# Sequence determinants of a minibinder against a Roseobacter MarR regulator

The surface covered by the binder is built from helices and their adjoining loops in a MarR family winged helix-turn-helix transcriptional regulator from Roseobacter. It combines small and nonpolar residues with several polar and charged side chains.

Target sequence: MKPTTTDKDGHLRLQDQVCFSLYSASRMVTKAHGLLLKELGVTYPQYLALLMLWEQDGILVSEIAAALEIDAGTATPLMQRLEKLGLVERVRCDQDERRVRVYLTALGKASYDKALSVPDGLGEAMGLDPENARRLVAEMQMIKAQITKWLDPEQT

Starting minibinder, 63 residues: NDFELVEELIARLKELLVDNNAVDEEDLKDIGKSVKKVYKKSGGDIFKVIEAIDMLIDIFFPQ

In silico complex, binder last:
Amino acid sequence: MKPTTTDKDGHLRLQDQVCFSLYSASRMVTKAHGLLLKELGVTYPQYLALLMLWEQDGILVSEIAAALEIDAGTATPLMQRLEKLGLVERVRCDQDERRVRVYLTALGKASYDKALSVPDGLGEAMGLDPENARRLVAEMQMIKAQITKWLDPEQT
Amino acid sequence: NDFELVEELIARLKELLVDNNAVDEEDLKDIGKSVKKVYKKSGGDIFKVIEAIDMLIDIFFPQ
């Protein structure tokens, strides 16, 4: 594909189309998740936190914050909300009272069954099979890594 | 000063969440503390505060 940059026509640059496509797709995916998550009764950030806990219980709040790429200050209210919903329990570590581990309750563990349809539903909504979905995730991770490197080249 | 701006942003966020029945009084208290904590830990970075507010909306606002 050749980008067209004629000033007369005002053509959009290729990079502008890519950035808009990412932005636009992200908004549509968020909307689709909202519909798919109704029966779970959780928001998307709450769902992402549950995904981590379903994979490995007893994770530190700080570890969840890092994985979700959110500020530690917003991870606390996220976990507190999940606890209020009865899905998790927060346990302060004996060795370091500033460290808080998050454990699924019985209800939180059982909610996994309700979540089993979410990945299939999203795949259907987006028209992605599992192989193409994995490839897309890898491409997004690559873009993020390159931007991170570009923003702070001294890290490498 | 920028702390007064942060207090105004917190007030607006709380109004948004209350108007949409997204939170209760305990949540509002936690939200205010979280935004102030982000501001303090970032060394007064208002862009970090804006990012935190965006995430808090996503956390509490059902889609």
């Amino acid at each position: 594909m050749k980008p067209t940059t004629t000033d007369k026509d005002g053509h959009l640059r290729l990079q502008d189309q890519v950035c808009f496509s990412l932005y636009s797709a992200s908004r549509m995916v968020t909307k689709a998740h909202g519909l798919l998550l109704k029966e779970l009764g959780v928001t998307y950030p709450q769902y992402l936190a549950l995904l981590m806990l379903w994979e490995q219980d007893g994770i530190l709040v700080s570890e969840i914050a890092a994985a979700l790429e959110i500020d530690a200050g917003t991870a606390t209210p996220l976990m507190q909300r999940l606890e209020k919903l009865g899905l998790v329990e927060r346990v302060r570590c004996d060795q370091d009272e500033r460290r808080v581990r998050v454990y699924l309750t019985a209800l939180g563990k059982a909610s996994y069954d309700k979540a089993l349809s979410v990945p299939d539903g999203l795949g259907e909504a987006m028209g992605l099979d599992p192989e193409n979905a994995r490839r897309l995730v890898a491409e997004m991770q690559m873009i993020k890594a390159q931007i991170t490197k570009w923003l702070d080249p001294e890290q490498t | 000063n920028d702390f007064e701006l942060v207090e105004e942003l917190i007030a607006r966020l709380k109004e948004l969440l209350v108007d949409n029945n997204a939170v209760d009084e305990e949540d509002l208290k936690d939200i205010g503390k979280s935004v102030k904590k982000v501001y303090k830990k970032s060394g007064g970075d208002i862009f970090k505060v804006i990012e935190a507010i965006d995430m808090l909306i996503d956390i509490f606002f059902p889609q």

On the target, the site comprises Gly34, Thr43, Pro45 and Gln46, the loop residues Ile70 and Asp71, and a helix presenting Gly73, Thr74, Thr76, Pro77, Leu78, Gln80, Arg81 and Lys84. All structures and binding effects described here are computed, not measured. Each mutant is made from, and compared with, the best design up to that point, called the working design.

## 1. Phe60 to Tyr

Mutating Phe60 to Tyr in binder helix 3 raises predicted affinity, and the mutant becomes the working design. The starting binder cannot be placed reliably on the target, whereas Tyr60 now rests against target Arg81. A hydroxyl-bearing ring plausibly suits this charged neighbour, although there are no earlier contacts to compare.

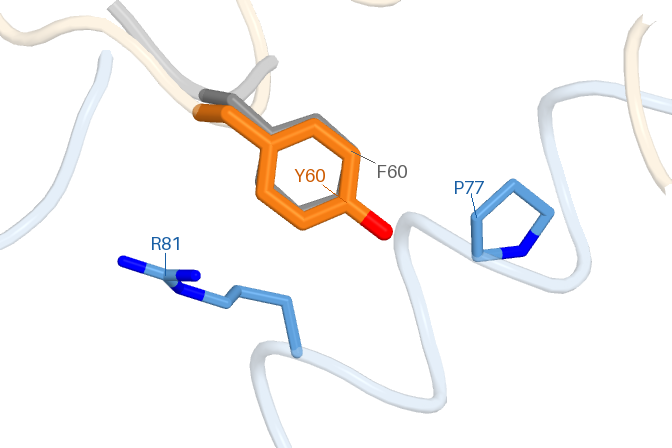
Phe60 to Tyr beside target Pro77 and Arg81, with the old side chain gray, the new one orange and target residues blue. Each close-up shows one of several predicted models, with close polar atoms joined by dashes; only those that persist from model to model count as bonds in the text.

## 2. Asp58 to Phe

With Asp58 changed to Phe in helix 3, the mutant ranks lower and is set aside. Asp58 lies against target Pro45 and makes a backbone hydrogen bond to target Thr43. Phenylalanine keeps the first contact and reaches target Thr30 and Tyr44, but the extra packing apparently fails to repay the lost hydrogen bond.

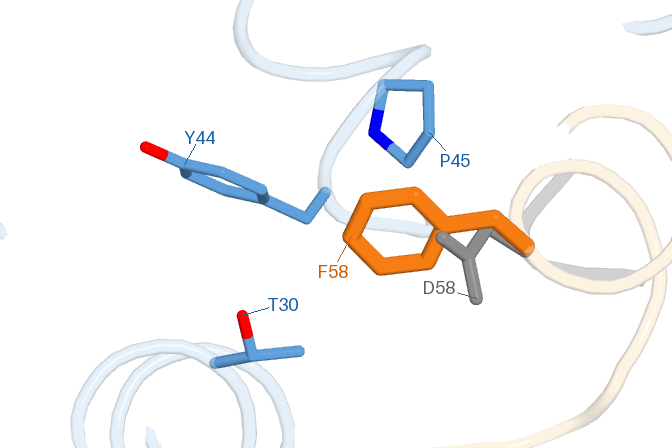
Asp58 to Phe with target Thr30, Tyr44 and Pro45.

## 3. Asp30 to Thr and Ser34 to Gly

When Asp30 becomes Thr and Ser34 becomes Gly in helix 2, computed binding goes up, and both mutations are kept. Asp30 only grazes target Gln80, while the threonine hydrogen bonds to it and packs against target Thr76, Pro77 and Gln80, as befits a side chain with both hydroxyl and methyl groups. The glycine gives up serine's contact with Pro77 and its hydrogen bond to the backbone of target Gly73.

Elsewhere, binder Glu26 and Asp27 engage Gln80, Asp27 meets target Lys84, and binder Val38 leaves Gly73. The helix may have resettled, but neither mutation can be credited alone.

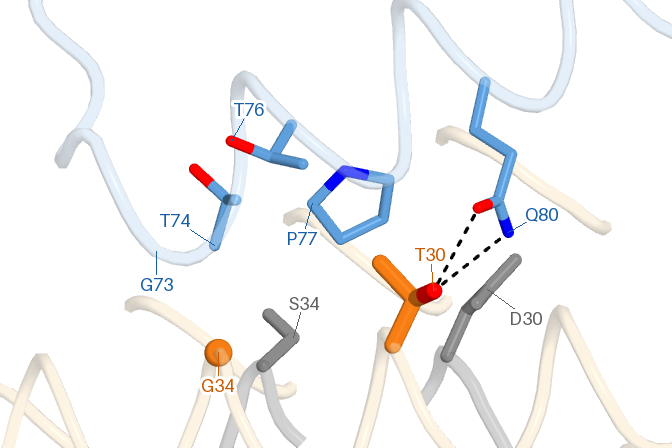
Asp30 to Thr and Ser34 to Gly with target Gly73, Thr74, Thr76, Pro77 and Gln80.

## 4. Ala22 to Ile and Gln63 to Asp

The loop mutations Ala22 to Ile and Gln63 to Asp leave predicted affinity about level and are not retained. Position 22 advances from a marginal contact with target Arg81 to a backbone hydrogen bond, and binder Tyr60 gains target Pro77. Position 63 largely withdraws from target Thr30. These effects may cancel, or each may be small.

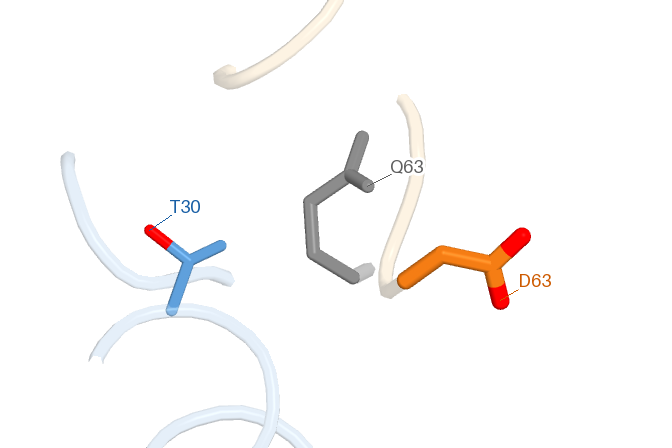
Gln63 to Asp beside target Thr30.

## 5. Asn21 to Asp

Replacing Asn21 with Asp makes little difference to the ranking, so the working design stands. Neither residue holds a lasting target contact from this loop, which probably leaves the added charge without a partner.

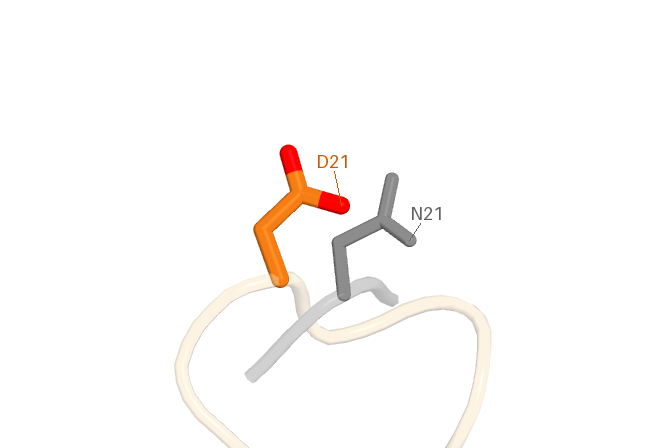
Asn21 to Asp, with no target residue near enough to draw.

## 6. Leu56 to Phe

The Leu56 to Phe mutant, in helix 3, is inferior by the score and is dropped. Both side chains pack against target Thr74 and Pro77, but the contacts of helix 2 change. Binder Lys37 and Val38 gain target Gly73, while Glu26 and Asp27 lose interactions with target Gln80, and Asp27 its packing against target Lys84. The bulkier ring may tilt the binder.

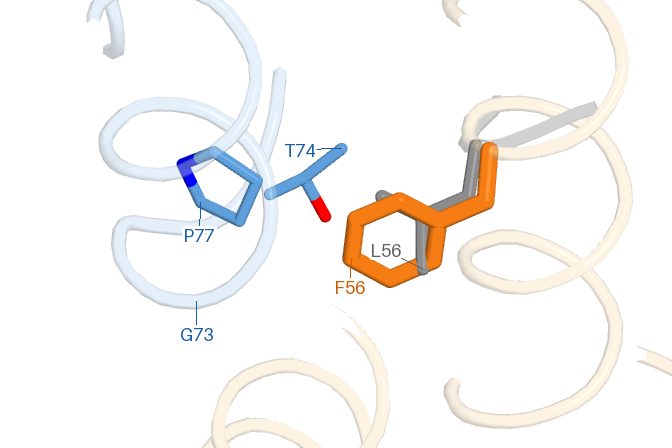
Leu56 to Phe with target Gly73, Thr74 and Pro77.

## 7. Ala52 to Glu

On changing Ala52 to Glu in helix 3, predicted affinity falls steeply, and alanine stays. Ala52 lightly touches target Thr74, whereas the mutant has no dependable bound arrangement. There is probably too little room for a long, charged side chain.

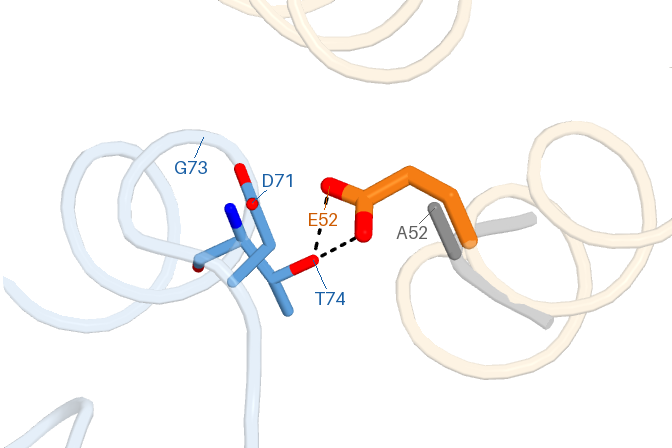
Ala52 to Glu near target Asp71, Gly73 and Thr74.

## 8. Asp58 to Pro

Asp58 to Pro ranks far lower and is discarded. Contact with target Pro45 survives, but the backbone hydrogen bond to target Thr43 disappears, and binder Met55 loses target Pro45 and Thr74. Proline likely distorts helix 3, compounding the loss of the bond that phenylalanine also forfeits.

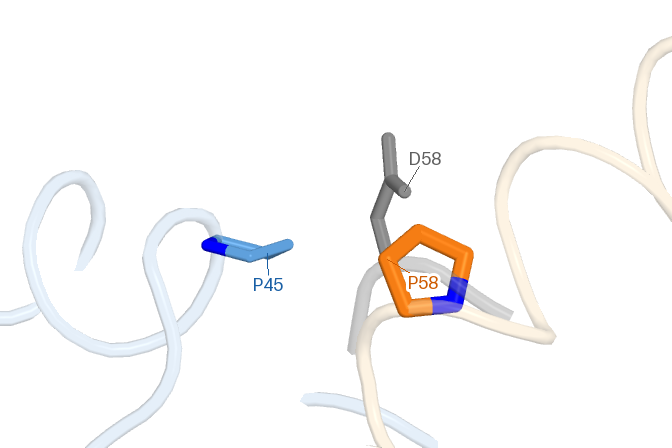
Asp58 to Pro beside target Pro45.

## 9. Ala22 to Leu

With Ala22 mutated to Leu, computed binding goes up, and leucine is carried forward. Either loop residue only skims target Arg81 in this comparison. The gains appear elsewhere, as binder Ile59, Tyr60 and Gln63 settle against target Thr74, Pro77 and Gly34, respectively. This suggests an indirect effect on the seating of helix 3.

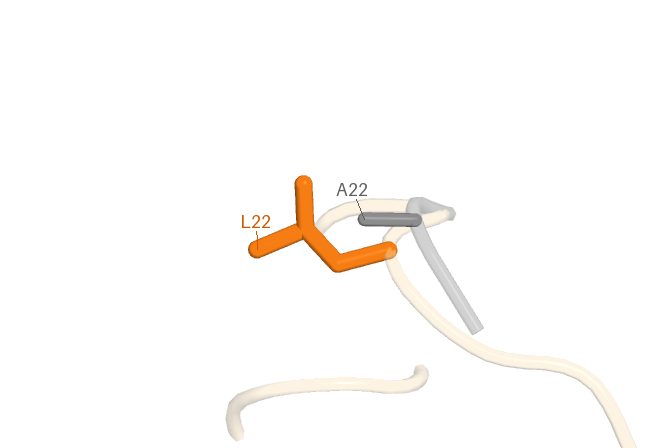
Ala22 to Leu, with no target residue close enough to show.

## 10. Lys37 to Gln

Lys37 to Gln, in helix 2, is superior by the score and joins the working design. Lysine brushes target Ala72, and glutamine brushes both Ala72 and Gly73. So small a change in contacts does not explain the result.

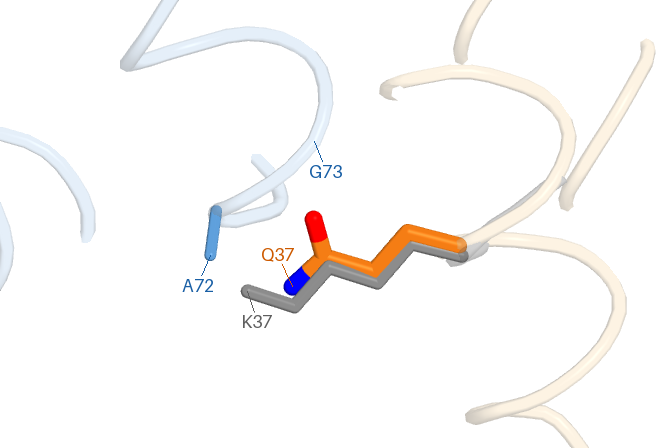
Lys37 to Gln near target Ala72 and Gly73.

## 11. Leu56 to Arg and Gln63 to Lys

Combining Leu56 to Arg with Gln63 to Lys sends computed binding sharply down, and neither is kept. Beforehand, Leu56 covers target Thr74 and Pro77, and Gln63 grazes target Thr30, Gly34 and Tyr44. Afterwards, no reliable complex emerges. A charge forced into leucine's packing site is a plausible cause, though the mutations are not tested separately.

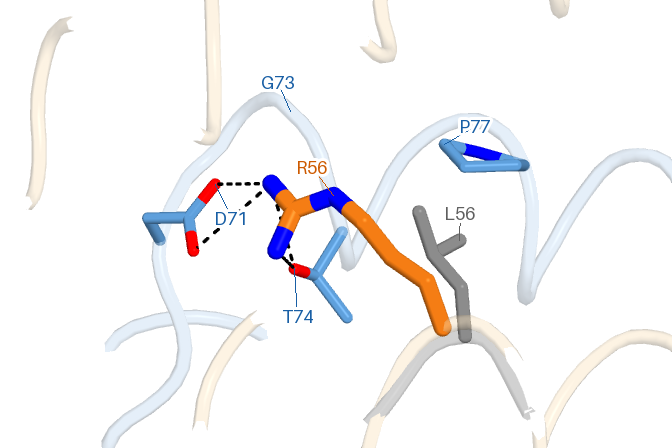
Leu56 to Arg with target Asp71, Gly73, Thr74 and Pro77.

## 12. Val38 to Ala

Shortening Val38 to Ala in helix 2 gives a mutant that ranks much lower, so valine remains. Both residues pack against target Asp71, leaving the outcome unexplained by contacts. The two missing methyl groups may matter for a close fit or for the binder's own fold.

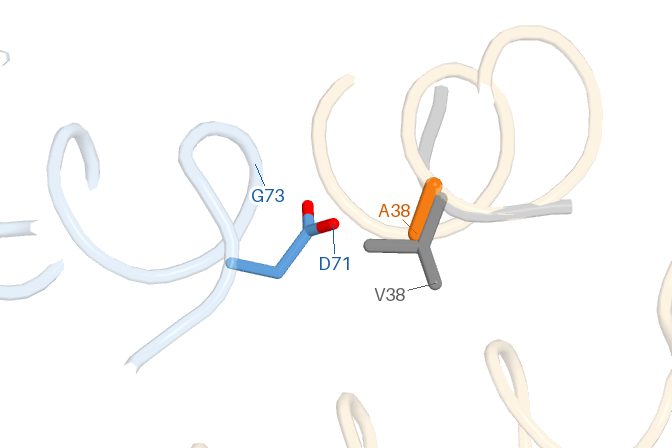
Val38 to Ala beside target Asp71 and Gly73.

## 13. Asp24 to Ser

When loop residue Asp24 becomes Ser, predicted affinity falls markedly, and the mutation is rejected. A salt bridge with target Lys84 gives way to a hydrogen bond, and binder Ile59 loses target Thr74. A neutral hydroxyl seems a poor substitute for a carboxylate opposite this lysine.

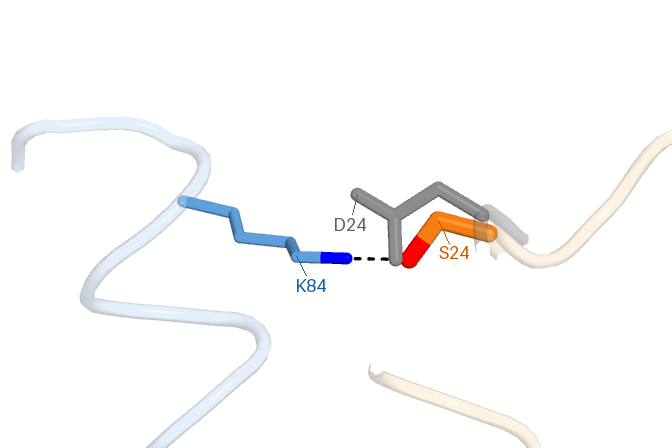
Asp24 to Ser beside target Lys84.

## 14. Asp27 to Glu and Asp54 to Gln

The mutant carrying Asp27 to Glu in helix 2 and Asp54 to Gln in helix 3 ranks higher and becomes the working design. Asp27 hydrogen bonds to target Gln80 and forms salt bridges with target Arg81 and Lys84. The longer glutamate keeps the Arg81 bridge and packs against the other two. Binder Glu26 loses its packing against Gln80, and Tyr60 leaves target Pro77.

Position 54 has no persistent target contact in either form. It could still act through charge or helix stability, so the gain belongs to the pair.

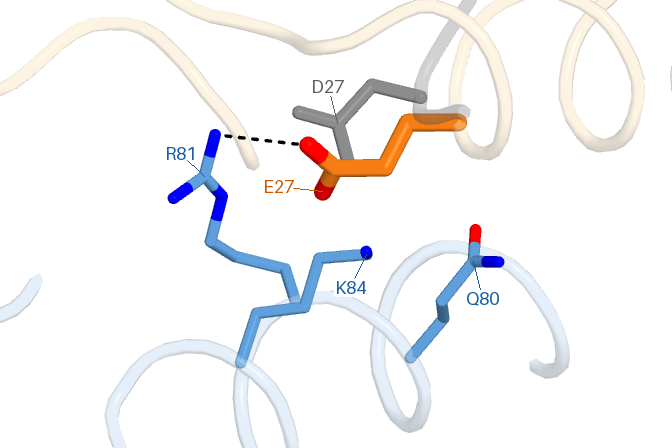
Asp27 to Glu with target Gln80, Arg81 and Lys84.

## 15. Val38 to Arg

Val38 to Arg is far inferior by the score and is not adopted. Arginine still lies against target Asp71, and binder Gln63 gains target Thr30, but the opposite charges form no salt bridge. Together with the alanine mutant, this suggests a need for valine's intermediate size and nonpolar shape.

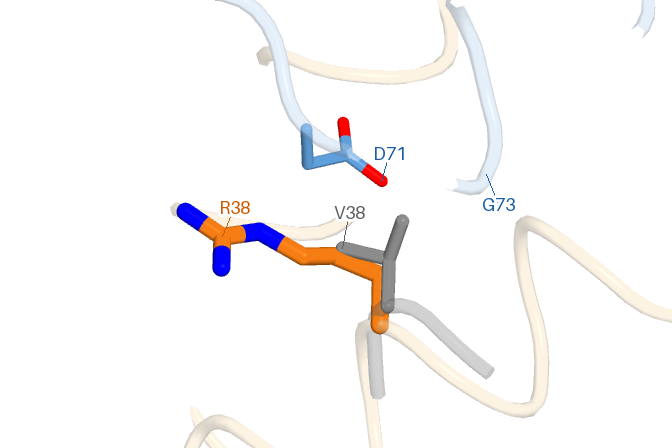
Val38 to Arg beside target Asp71 and Gly73.

## 16. Ala52 to Val

After Ala52 is changed to Val, computed binding goes down greatly, and alanine is again retained. Valine adds a faint contact with target Asp71 to that with Thr74. Binder Asp58 loses target Pro45, while Gln63 gains target Thr30. As with glutamate, added bulk seems to unsettle helix 3, here without any charge.

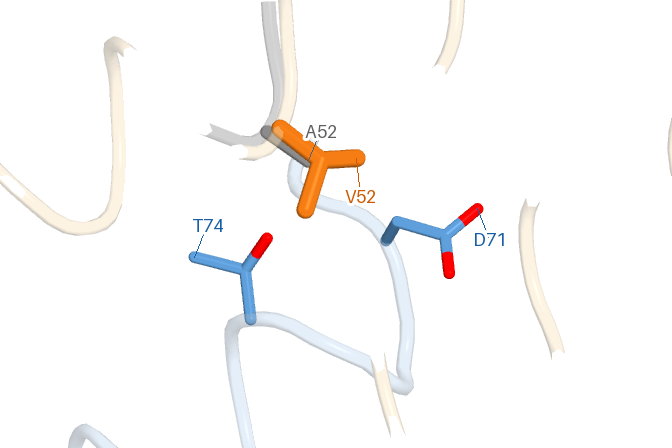
Ala52 to Val near target Asp71 and Thr74.

## 17. Glu26 to Asn and Met55 to Ile

Glu26 to Asn in helix 2, paired with Met55 to Ile in helix 3, ranks about equally and is not carried forward. Position 26 loses its salt bridge with target Lys84 and merely grazes target Gln80. Binder Glu27 exchanges packing against Lys84 for a salt bridge, perhaps compensating. Met55 spans target Pro45, Ile70 and Thr74, while isoleucine keeps only Ile70, with no evident net cost to the pair.

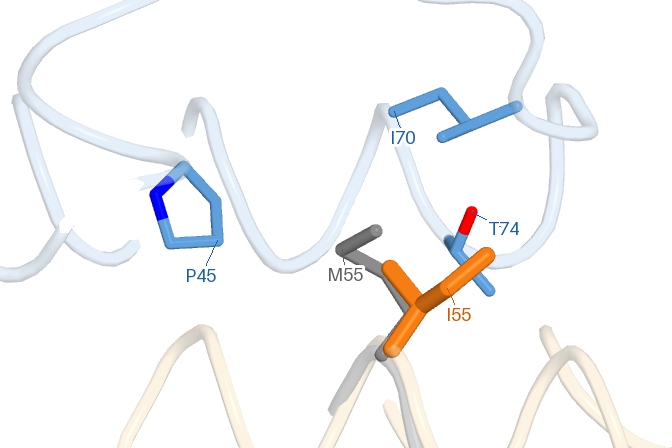
Met55 to Ile with target Pro45, Ile70 and Thr74.

## 18. Asp24 to Asn and Tyr60 to Phe

With Asp24 mutated to Asn and Tyr60 to Phe, predicted affinity falls heavily, and both mutations are dropped. Asn24 scarcely reaches target Lys84, losing aspartate's packing and salt bridge. Binder Glu26 also loses its bridge to that lysine, although Glu27 forms one. Phe60 keeps target Arg81 and adds Pro77. The earlier single mutants at these positions suggest that both the lost charge and the lost hydroxyl could contribute.

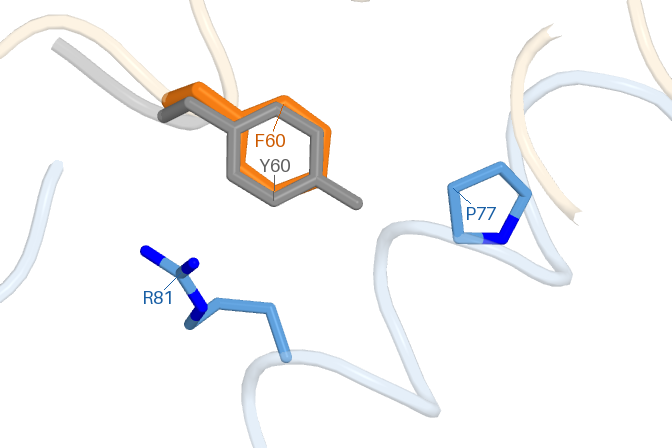
Tyr60 to Phe beside target Pro77 and Arg81.

## 19. Gln63 to Glu

Changing the terminal Gln63 to Glu leaves computed binding essentially unchanged, and glutamine stays. A glancing contact with target Gly34 becomes firmer packing, which appears to count for little at the end of the chain.

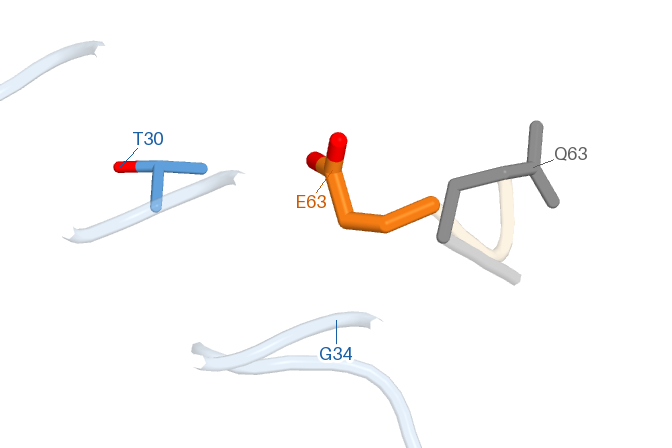
Gln63 to Glu near target Thr30 and Gly34.

## The resulting design and the preferences of the site

The best design overall is mutant 14: NDFELVEELIARLKELLVDNNLVDEEELKTIGKGVKQVYKKSGGDIFKVIEAIQMLIDIYFPQ

It carries Ala22 to Leu, Asp27 to Glu, Asp30 to Thr, Ser34 to Gly, Lys37 to Gln, Asp54 to Gln and Phe60 to Tyr. It ranks far higher than the start, and its interface is predicted with confidence.

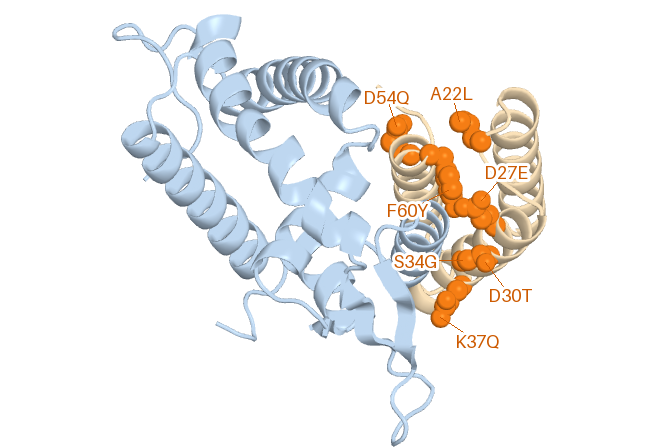
The whole final complex, with the target pale blue, the binder pale orange and side chains that differ from the start as orange spheres.

The predictions favor acidic side chains opposite the target's basic residues. Binder Asp24, paired with target Lys84, has the clearest support. Glu27 bridges to target Arg81, while Glu26, another Lys84 partner, appears more replaceable. Arg81 also receives the ring of binder Tyr60, preferred over phenylalanine, and a backbone hydrogen bond from Leu22 in the final model.

Across the rest of the site, the models favor closely fitted, mostly nonpolar packing. Binder Thr30, Ile31 and Leu56 gather around target Pro77, with the threonine also hydrogen bonding to target Gln80. Binder Met55 and Ile59 together cover target Pro45, Ile70, Thr74 and Leu78. Backbone hydrogen bonds link binder Asp58 to target Thr43, and Ile59 to target Thr43 and Gln46.

For predicted affinity, the binder changes to avoid are neutralizing Asp24, shrinking Val38 or making it long and charged, enlarging Ala52, putting a ring or probably a charge at position 56, and disturbing the backbone bond at position 58. Positions 21 and 63 appear tolerant of conservative substitutions.